The target is a bacterial DUF1292 domain-containing protein, or possibly one domain of it. Its binding site is a mostly helical surface that mixes small and hydrophobic side chains with acidic ones, bordered by the strands and loop at the N-terminus. The binder is a nanobody, numbered sequentially along its chain. All structures and binding effects described here are computed, not measured.

Target sequence: MTNAQITIGGKEVEIVYATAMTSGYGHKKVTVELMYDGNRKSFYATTNCMPAYDAANDLEGQEKYVAFYDLIDSKIEDEVAEWLEAL

Starting nanobody: QVQLVESGGGLVQAGGSLKVSCAASGRTGIIHAMAWFRQAPGKEREFVSGIRITLITEYADSVKGRFTISRDNTKNTVSLQMDSLKPEDTAVYYCAARNRYSRDISDEEDYEYWGQGTQVTVSS

This is the structural model for those sequences.
């Protein structure tokens, strides 16, 4: 089984963990932990797209990690890129 | 190691409807996105519609409002419901899938697996 990995700016980054929690009125706070070259950092954002959240939450294991990342990708992309450049 | 099989193509009159489907089998891994591309005779292959593992969809401008993509993650299947068909929709429709993540699902170079295609012909 392949680890949950994504490519950002030519770098292969692993999603080592992802989870979600309720953040009030139809919102979920999604948290992902990324790892690159032995460096780990967590990122989070909220989503109010409940059909996409439900689809992601129905998955298991590494598929869920990729789907959770997909939910918040556009909201954390600048922070992730800045982190990778500082390494 | 992933095989994609399209079905549901055919001949239909302008204004009609058709549904094409695609099933992925084999050692699929995590399929981040599935998409439909099409190629008309003498033209380059173009993006039609895509759908992510989260079921978020994208459509080419030329098909918005007429085509609906759907995905069943448990069966690794994708379908494209095509309504209000026009002669310019005539093409071979290809199913594509990829394991790797990319936010842009419209770039055919990111797709690792391709079906053999199914012909859709829209008569005037």
């Amino acid at each position: 089984m392949t680890n949950a990995q994504i490519t950002i700016g030519g770098k292969e980054v692993e999603i080592v963990y992802a989870t979600a929690m309720t953040s009030g009125y139809g919102h979920k706070k999604v948290t992902v932990e990324l790892m690159y070259d032995g460096n780990r950092k967590s990122f989070y954002a909220t989503t109010n797209c409940m059909p996409a959240y439900d689809a992601a939450n129905d998955l298991e294991g590494q598929e869920k990690y990729v789907a959770f990342y997909d939910l918040i990708d556009s909201k954390i992309e600048d922070e992730v890129a800045e982190w990778l450049e500082a390494l | 190691q992933v095989q994609l099989v399209e079905s549901g193509g055919g001949l239909v009159q302008a204004g009609g409807s058709l549904k094409v489907s695609c099933a992925a089998s084999g050692r699929t891994g995590i399929i981040h996105a599935m998409a439909w591309f099409r190629q008309a005779p003498g033209k380059e292959r173009e993006f039609v519609s895509g759908i992510r593992i989260t079921l978020i969809t994208e459509y080419a401008d030329s098909v918005k409002g007429r085509f609906t993509i759907s995905r069943d993650n448990t069966k690794n299947t994708v379908s494209l419901q095509m309504d209000s068909l026009k002669p310019e929709d005539t093409a071979v429709y290809y199913c594509a899938a990829r394991n790797r993540y990319s936010r842009d699902i419209s770039d055919e170079e990111d797709y690792e697996y391709w079906g053999q295609g199914t012909q859709v012909t829209v008569s005037s």

Every swap is made in the binder, and the residues it is said to contact belong to the target. The starting design serves as the current lead until a mutant surpasses it.

T54Y alters CDR2, where the binder's Thr54 rests against the target's Ala67, Asp70 and Leu71 and hydrogen-bonds to Asp70. The predicted interaction suffers greatly. No reliable pose emerges, so there are no new contacts to explain the loss.

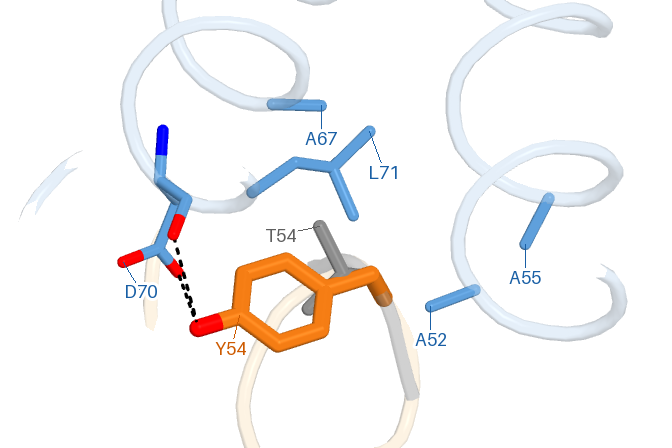
T54Y near the target's Ala67, Asp70 and Leu71, with the old side chain gray, the new one orange and target residues blue. In every panel, a dashed line is a polar contact in that particular model; some don't hold up in repeat predictions, and the text doesn't count them.

S102R replaces a CDR3 serine that has no stable contact with the target. The modelled bond is about as strong as in the current lead. The arginine only grazes Thr7 and finds no acidic partner, which probably leaves its charge unused.

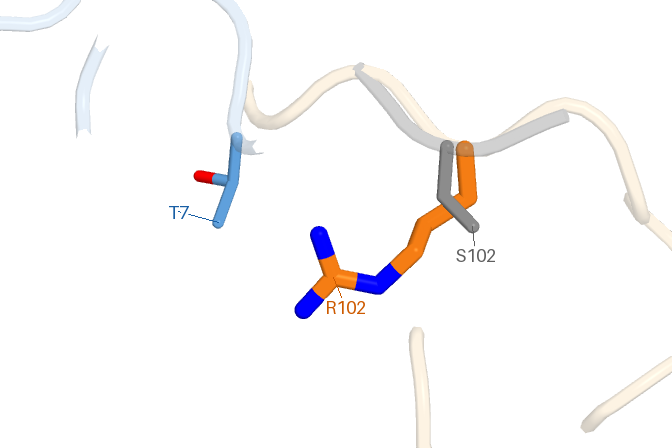
S102R with the target's Thr7.

H32W changes a CDR1 histidine that just brushes Val66 and Asp70. The result is predicted to be a tighter binder, and it becomes the current lead. Tryptophan packs against both residues, and the binder's Tyr101 now reaches Val66 too. Better cover of this hydrophobic spot may outweigh the binder's lost contacts: Ile30 with Val66, Ile53 with Ala67, and the salt bridge from Arg52 to Asp70.

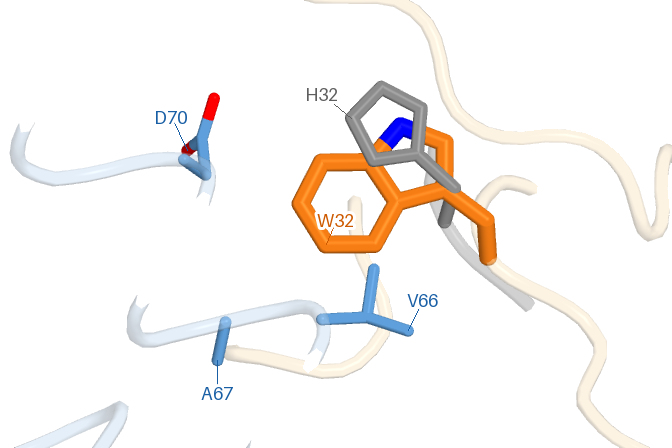
H32W with the target's Val66, Ala67 and Asp70.

R103K replaces a CDR3 arginine that lies against Asp73 and Ser74 and forms salt bridges with Asp73 and Glu77. The prediction is a loss of affinity. Lysine keeps the Glu77 bridge and hydrogen-bonds to Ser74, but merely packs against Asp73. Its compact amine seems less able to span both acids than arginine's broad guanidinium group.

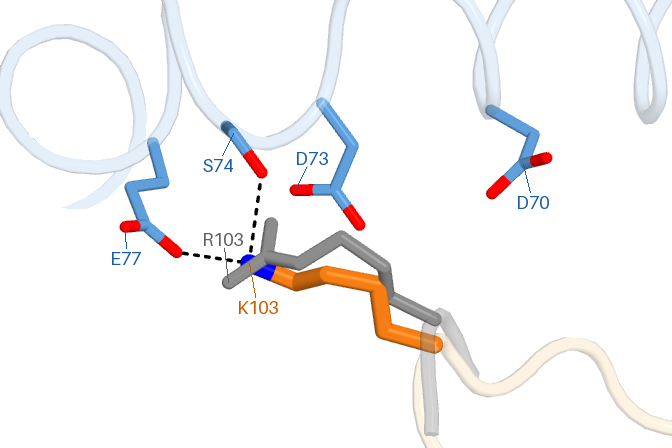
R103K with the target's Asp73, Ser74 and Glu77.

R103Q puts a neutral amide in place of the same acid-bridging arginine. The computed interaction suffers. Glutamine touches and hydrogen-bonds to Asp73 but forms no salt bridge, suggesting that polarity cannot fully substitute for charge.

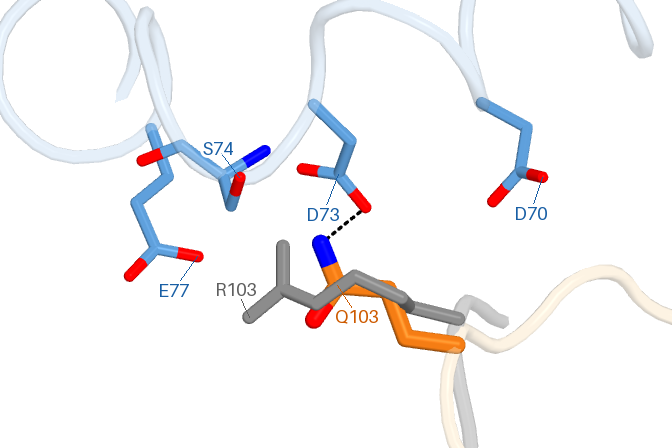
R103Q with the target's Asp73, Ser74 and Glu77.

R100P removes another CDR3 arginine, the salt-bridge partner of Glu12. The bond with the target is predicted to be weaker than in the current lead. Proline makes no lasting contact. The missing charge pair is a likely cause, although proline may also constrain the loop.

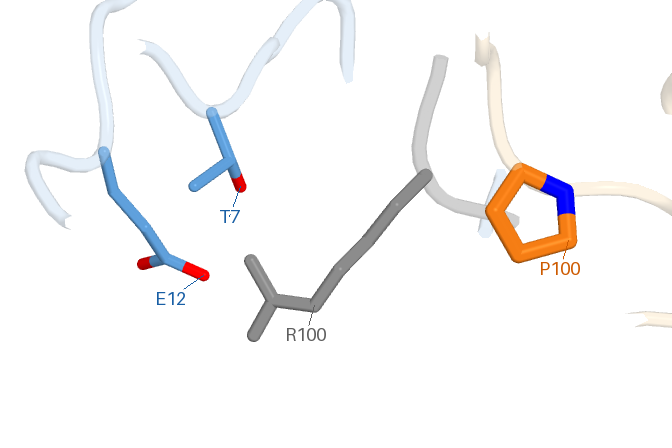
R100P with the target's Thr7 and Glu12.

R103M exchanges the arginine facing Asp73 and Glu77 for a long, nonpolar side chain. This mutant is modelled as a far looser binder. It has no dependable pose, presumably because methionine offers the acids neither charge nor a hydrogen-bond donor.

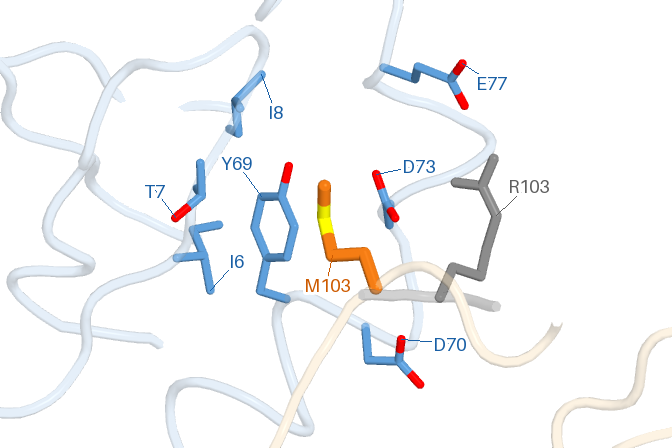
R103M with the target's Asp70, Asp73 and Glu77.

T54L/Y101P changes CDR2 and CDR3 together. In the current lead, Thr54 touches Ala56 and Ala67, while Tyr101 packs against Ile6, Val66, Tyr69, Asp70 and Asp73 and hydrogen-bonds to both aspartates. The predicted outcome is a large loss of affinity. The model cannot place the binder with confidence. Tyr101 has more contacts to lose, but the effects of the swaps cannot be separated.

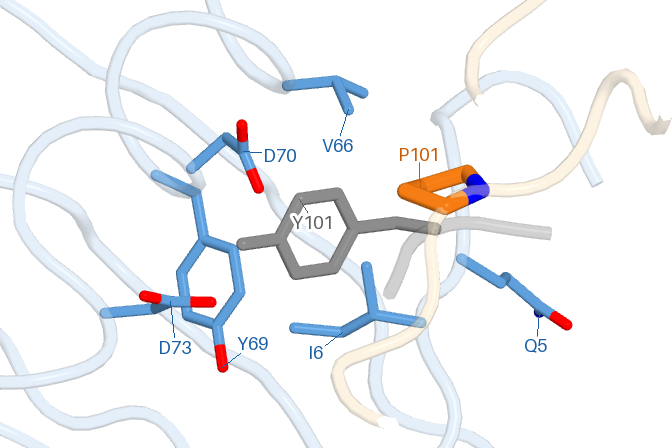
Y101P with the target's Ile6, Val66, Tyr69, Asp70 and Asp73.

Y101L replaces only that tyrosine, with its mix of hydrophobic packing and bonds to the aspartates. The modelled interaction suffers badly. Leucine retains Ile6, Val66 and Tyr69 but loses Asp70 and Asp73. The binder's Trp32 and Arg52 form new bonds to Asp70, yet these apparently cannot replace the tyrosine's polar contacts.

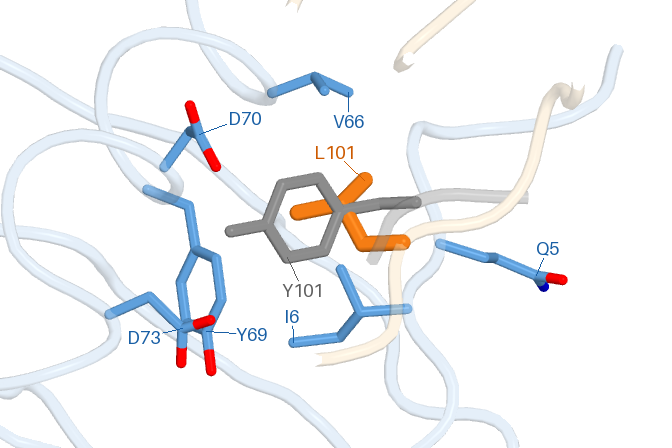
Y101L with the target's Ile6, Val66, Tyr69, Asp70 and Asp73.

W32V shrinks the tryptophan that covers Val66 and Asp70. The predicted bond is about as strong as in the current lead, which is retained. Valine touches only Val66, and the binder's Tyr101 and Arg103 lose Val66 and Ser74, respectively. CDR2 may compensate, as Arg52 and Thr54 bond to Asp70 again and Ile53 returns to Ala67.

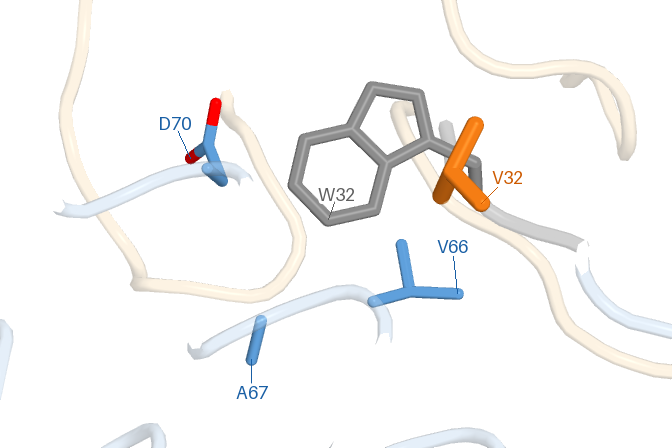
W32V with the target's Val66, Ala67 and Asp70.

R103D reverses the charge of the residue paired with Asp73 and Glu77. The mutant is expected to bind far more loosely. No credible pose is found, consistent with repulsion between the new carboxylate and the target's acids.

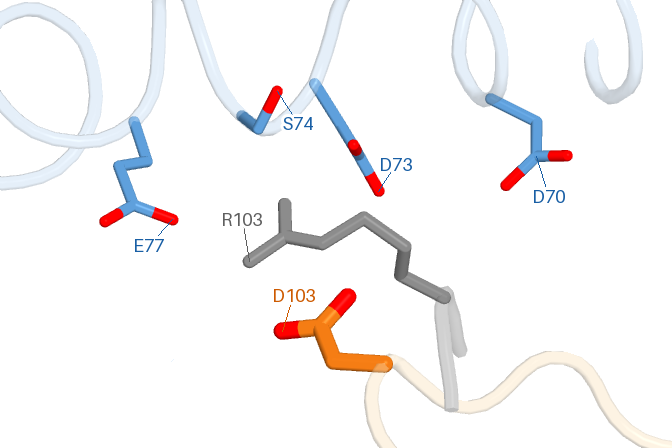
R103D with the target's Asp73, Ser74 and Glu77.

Y101E puts an acid in place of the tyrosine that lies on Ile6, Val66 and Tyr69 and bonds to Asp70 and Asp73. The computed result is a large loss of affinity. Glutamate packs only against Tyr69 and brings its negative charge close to both aspartates. Repulsion and lost packing probably overwhelm the contacts regained by the binder's Ile30, Ile53 and Thr54.

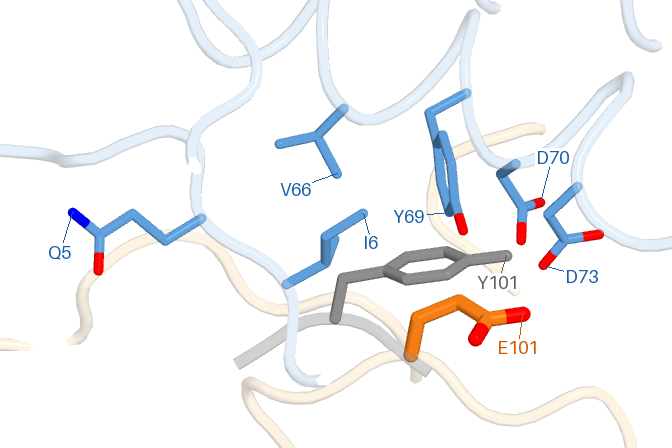
Y101E with the target's Tyr69, Asp70 and Asp73.

W32L sets a medium-sized aliphatic residue where tryptophan meets Val66 and Asp70. The predicted interaction suffers severely, and no trustworthy pose remains. The contacts do not explain why valine is tolerated and leucine is not, but hydrophobicity alone is evidently insufficient.

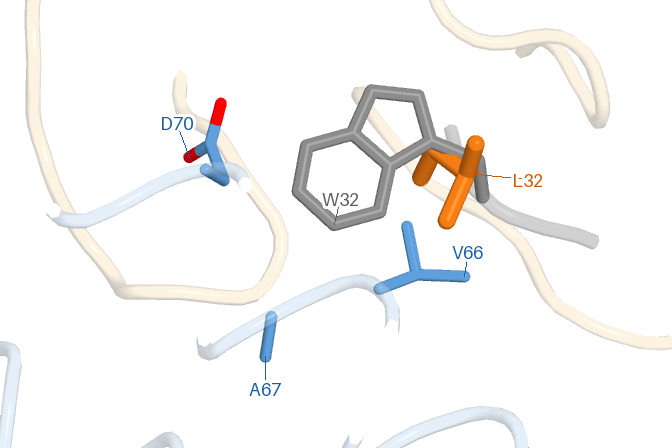
W32L with the target's Val66, Ala67 and Asp70.

T54Y is now made alongside Trp32, in a background where Thr54 touches Ala56 and Ala67. The modelled bond is far stronger, and this mutant becomes the current lead. Tyrosine spreads across Ala52, Ala55, Ala56, Leu59, Ala67, Asp70 and Leu71 and hydrogen-bonds to Asp70, while the binder's Arg52 recovers its salt bridge to Asp70. The small alanines plausibly leave a hollow that suits a ring. Only H32W distinguishes this mutant from the earlier T54Y, so the benefit depends on position 32, perhaps through the way CDR2 is seated.

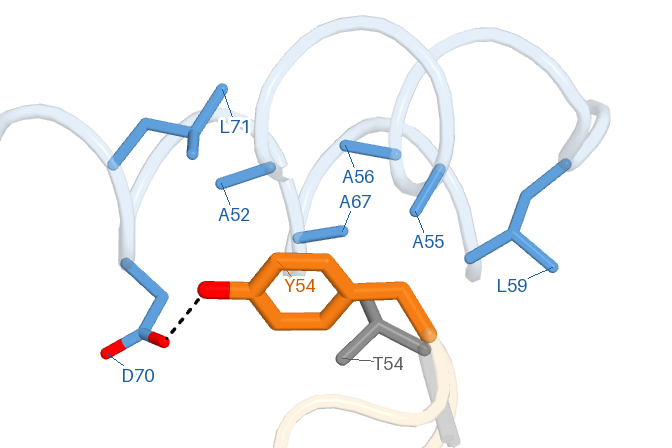
T54Y with the target's Ala52, Ala55, Ala56, Leu59, Ala67, Asp70 and Leu71.

Y101F deletes just the hydroxyl from the tyrosine that hydrogen-bonds to Asp70 and Asp73. The mutant is predicted to be a far looser binder. Although the ring remains, no pose is reliable, which points to the hydroxyl as an anchor of the interface.

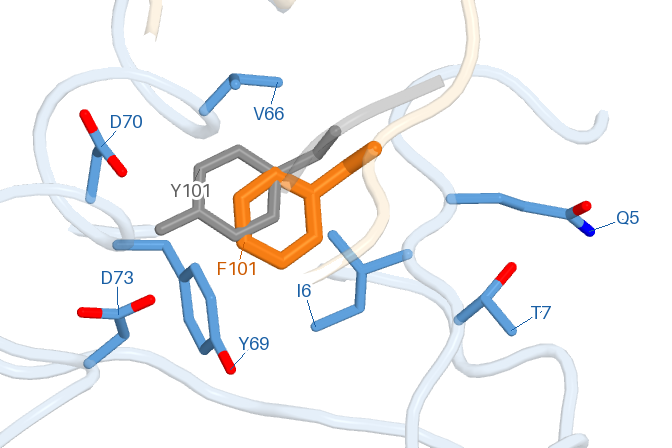
Y101F with the target's Ile6, Val66, Tyr69, Asp70 and Asp73.

Y54S keeps a hydroxyl but removes the ring lying across the alanine and leucine patch. The prediction is a large loss of affinity. Serine still hydrogen-bonds to Asp70 but touches nothing else, and the binder's Arg100 and Tyr101 lose Glu12 and Val66, respectively. Much of the value of Tyr54 therefore seems to lie in its packing.

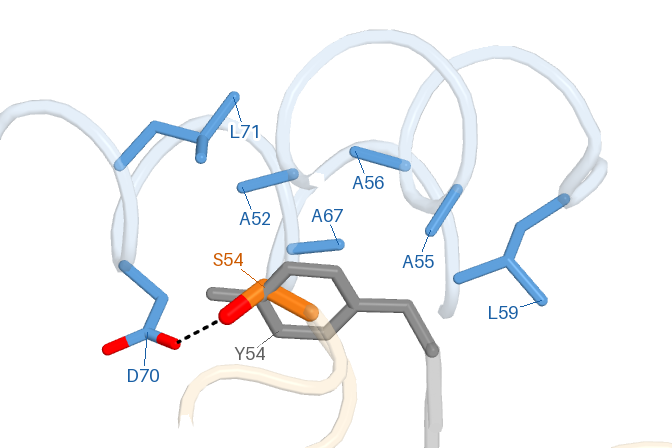
Y54S with the target's Ala56, Leu59, Ala67, Asp70 and Leu71.

D107S neutralizes a CDR3 aspartate that makes no persistent target contact. The computed interaction is essentially unaffected, and the swap is not kept. Serine makes no contact either, so the position is probably too remote for this change to matter.

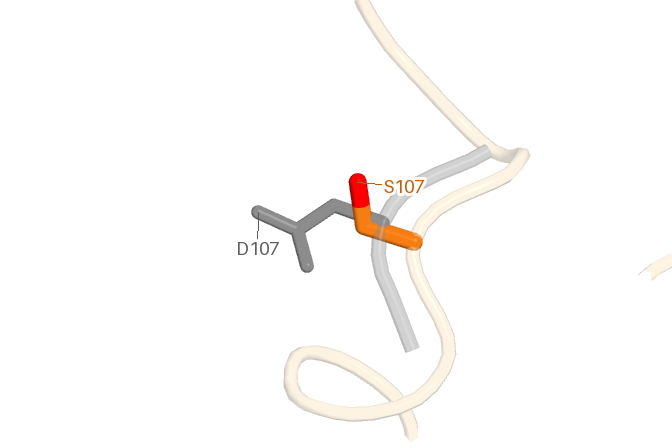
D107S, with no target residue close enough to be drawn.

L55G/R98L changes a CDR2 leucine and a CDR3 arginine, neither in steady contact with the target in the current lead. The predicted bond is stronger, and both swaps are carried forward. Neither new residue engages the target, so contacts do not explain the gain. An effect on loop shape is possible, but neither swap can be credited alone.

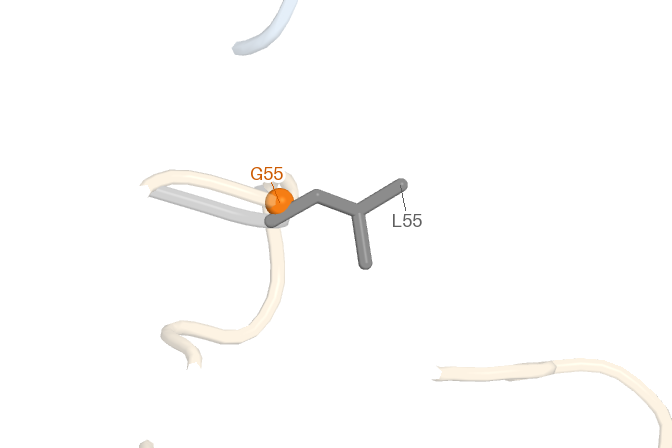
L55G, with no target residue close enough to be drawn.

I53L/R100I replaces the CDR2 isoleucine resting on Glu63 and the CDR3 arginine paired with Glu12. The resulting binder is modelled as looser than the current lead. Leu53 keeps Glu63 and adds Leu59, whereas Ile100 only skims Thr7. Loss of the Glu12 salt bridge is a plausible cause, as with R100P, though the swaps are not tested separately.

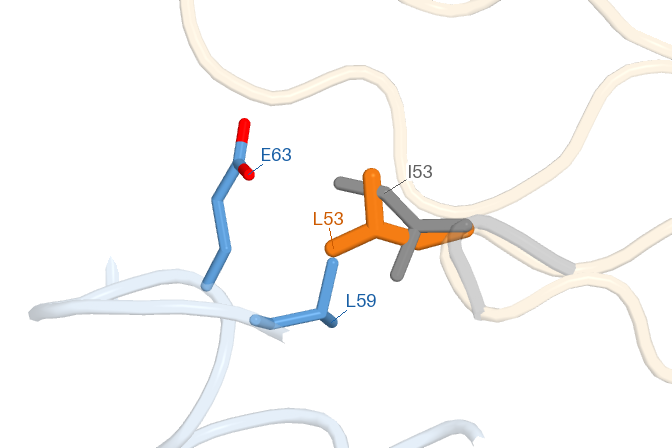
I53L with the target's Leu59 and Glu63.

The best design overall is H32W/T54Y/L55G/R98L. It is predicted to bind far better than the starting nanobody, and its interface is modelled with confidence.

Final nanobody: QVQLVESGGGLVQAGGSLKVSCAASGRTGIIWAMAWFRQAPGKEREFVSGIRIYGITEYADSVKGRFTISRDNTKNTVSLQMDSLKPEDTAVYYCAALNRYSRDISDEEDYEYWGQGTQVTVSS

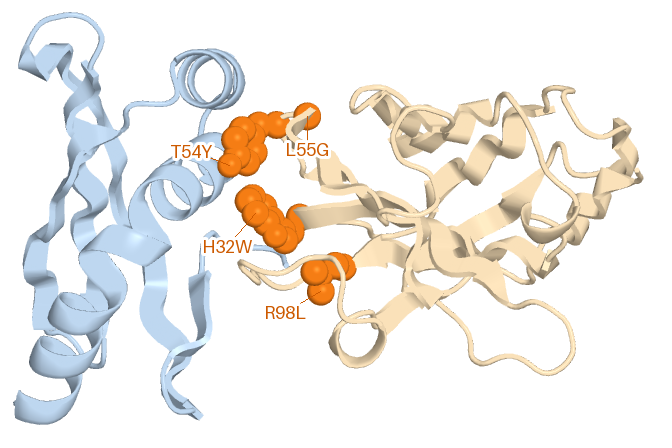
The final complex, with the target pale blue, the binder pale orange and side chains that differ from the start shown as orange spheres.

For this target, the predictions favor a binder that covers hydrophobic patches while supplying hydrogen bonds and positive charge to the neighboring acids. Binder position 101 calls for tyrosine, with its ring against Ile6, Val66 and Tyr69 and its hydroxyl at Asp70 and Asp73. Position 54 favors tyrosine over the alanine and leucine patch when position 32 holds tryptophan against Val66, but not with the original histidine there. Arginine is preferred at 103, for Asp73 and Glu77, and at 100, for Glu12. In the final model, the binder's Arg52 also pairs with Asp70, Ile30, Ile53 and Ile56 add peripheral packing, and the backbones of Ile30 and Asn99 hydrogen-bond to the target's Met1. Gly55 and Leu98 are favored as a pair, for reasons that remain unclear.

The predictions argue against acids at 101 or 103, removal of the Tyr101 hydroxyl, replacement of Arg100 or Arg103, a small residue in place of Tyr54, and leucine at 32. The swaps tried at 102 and 107 make little difference to modelled binding.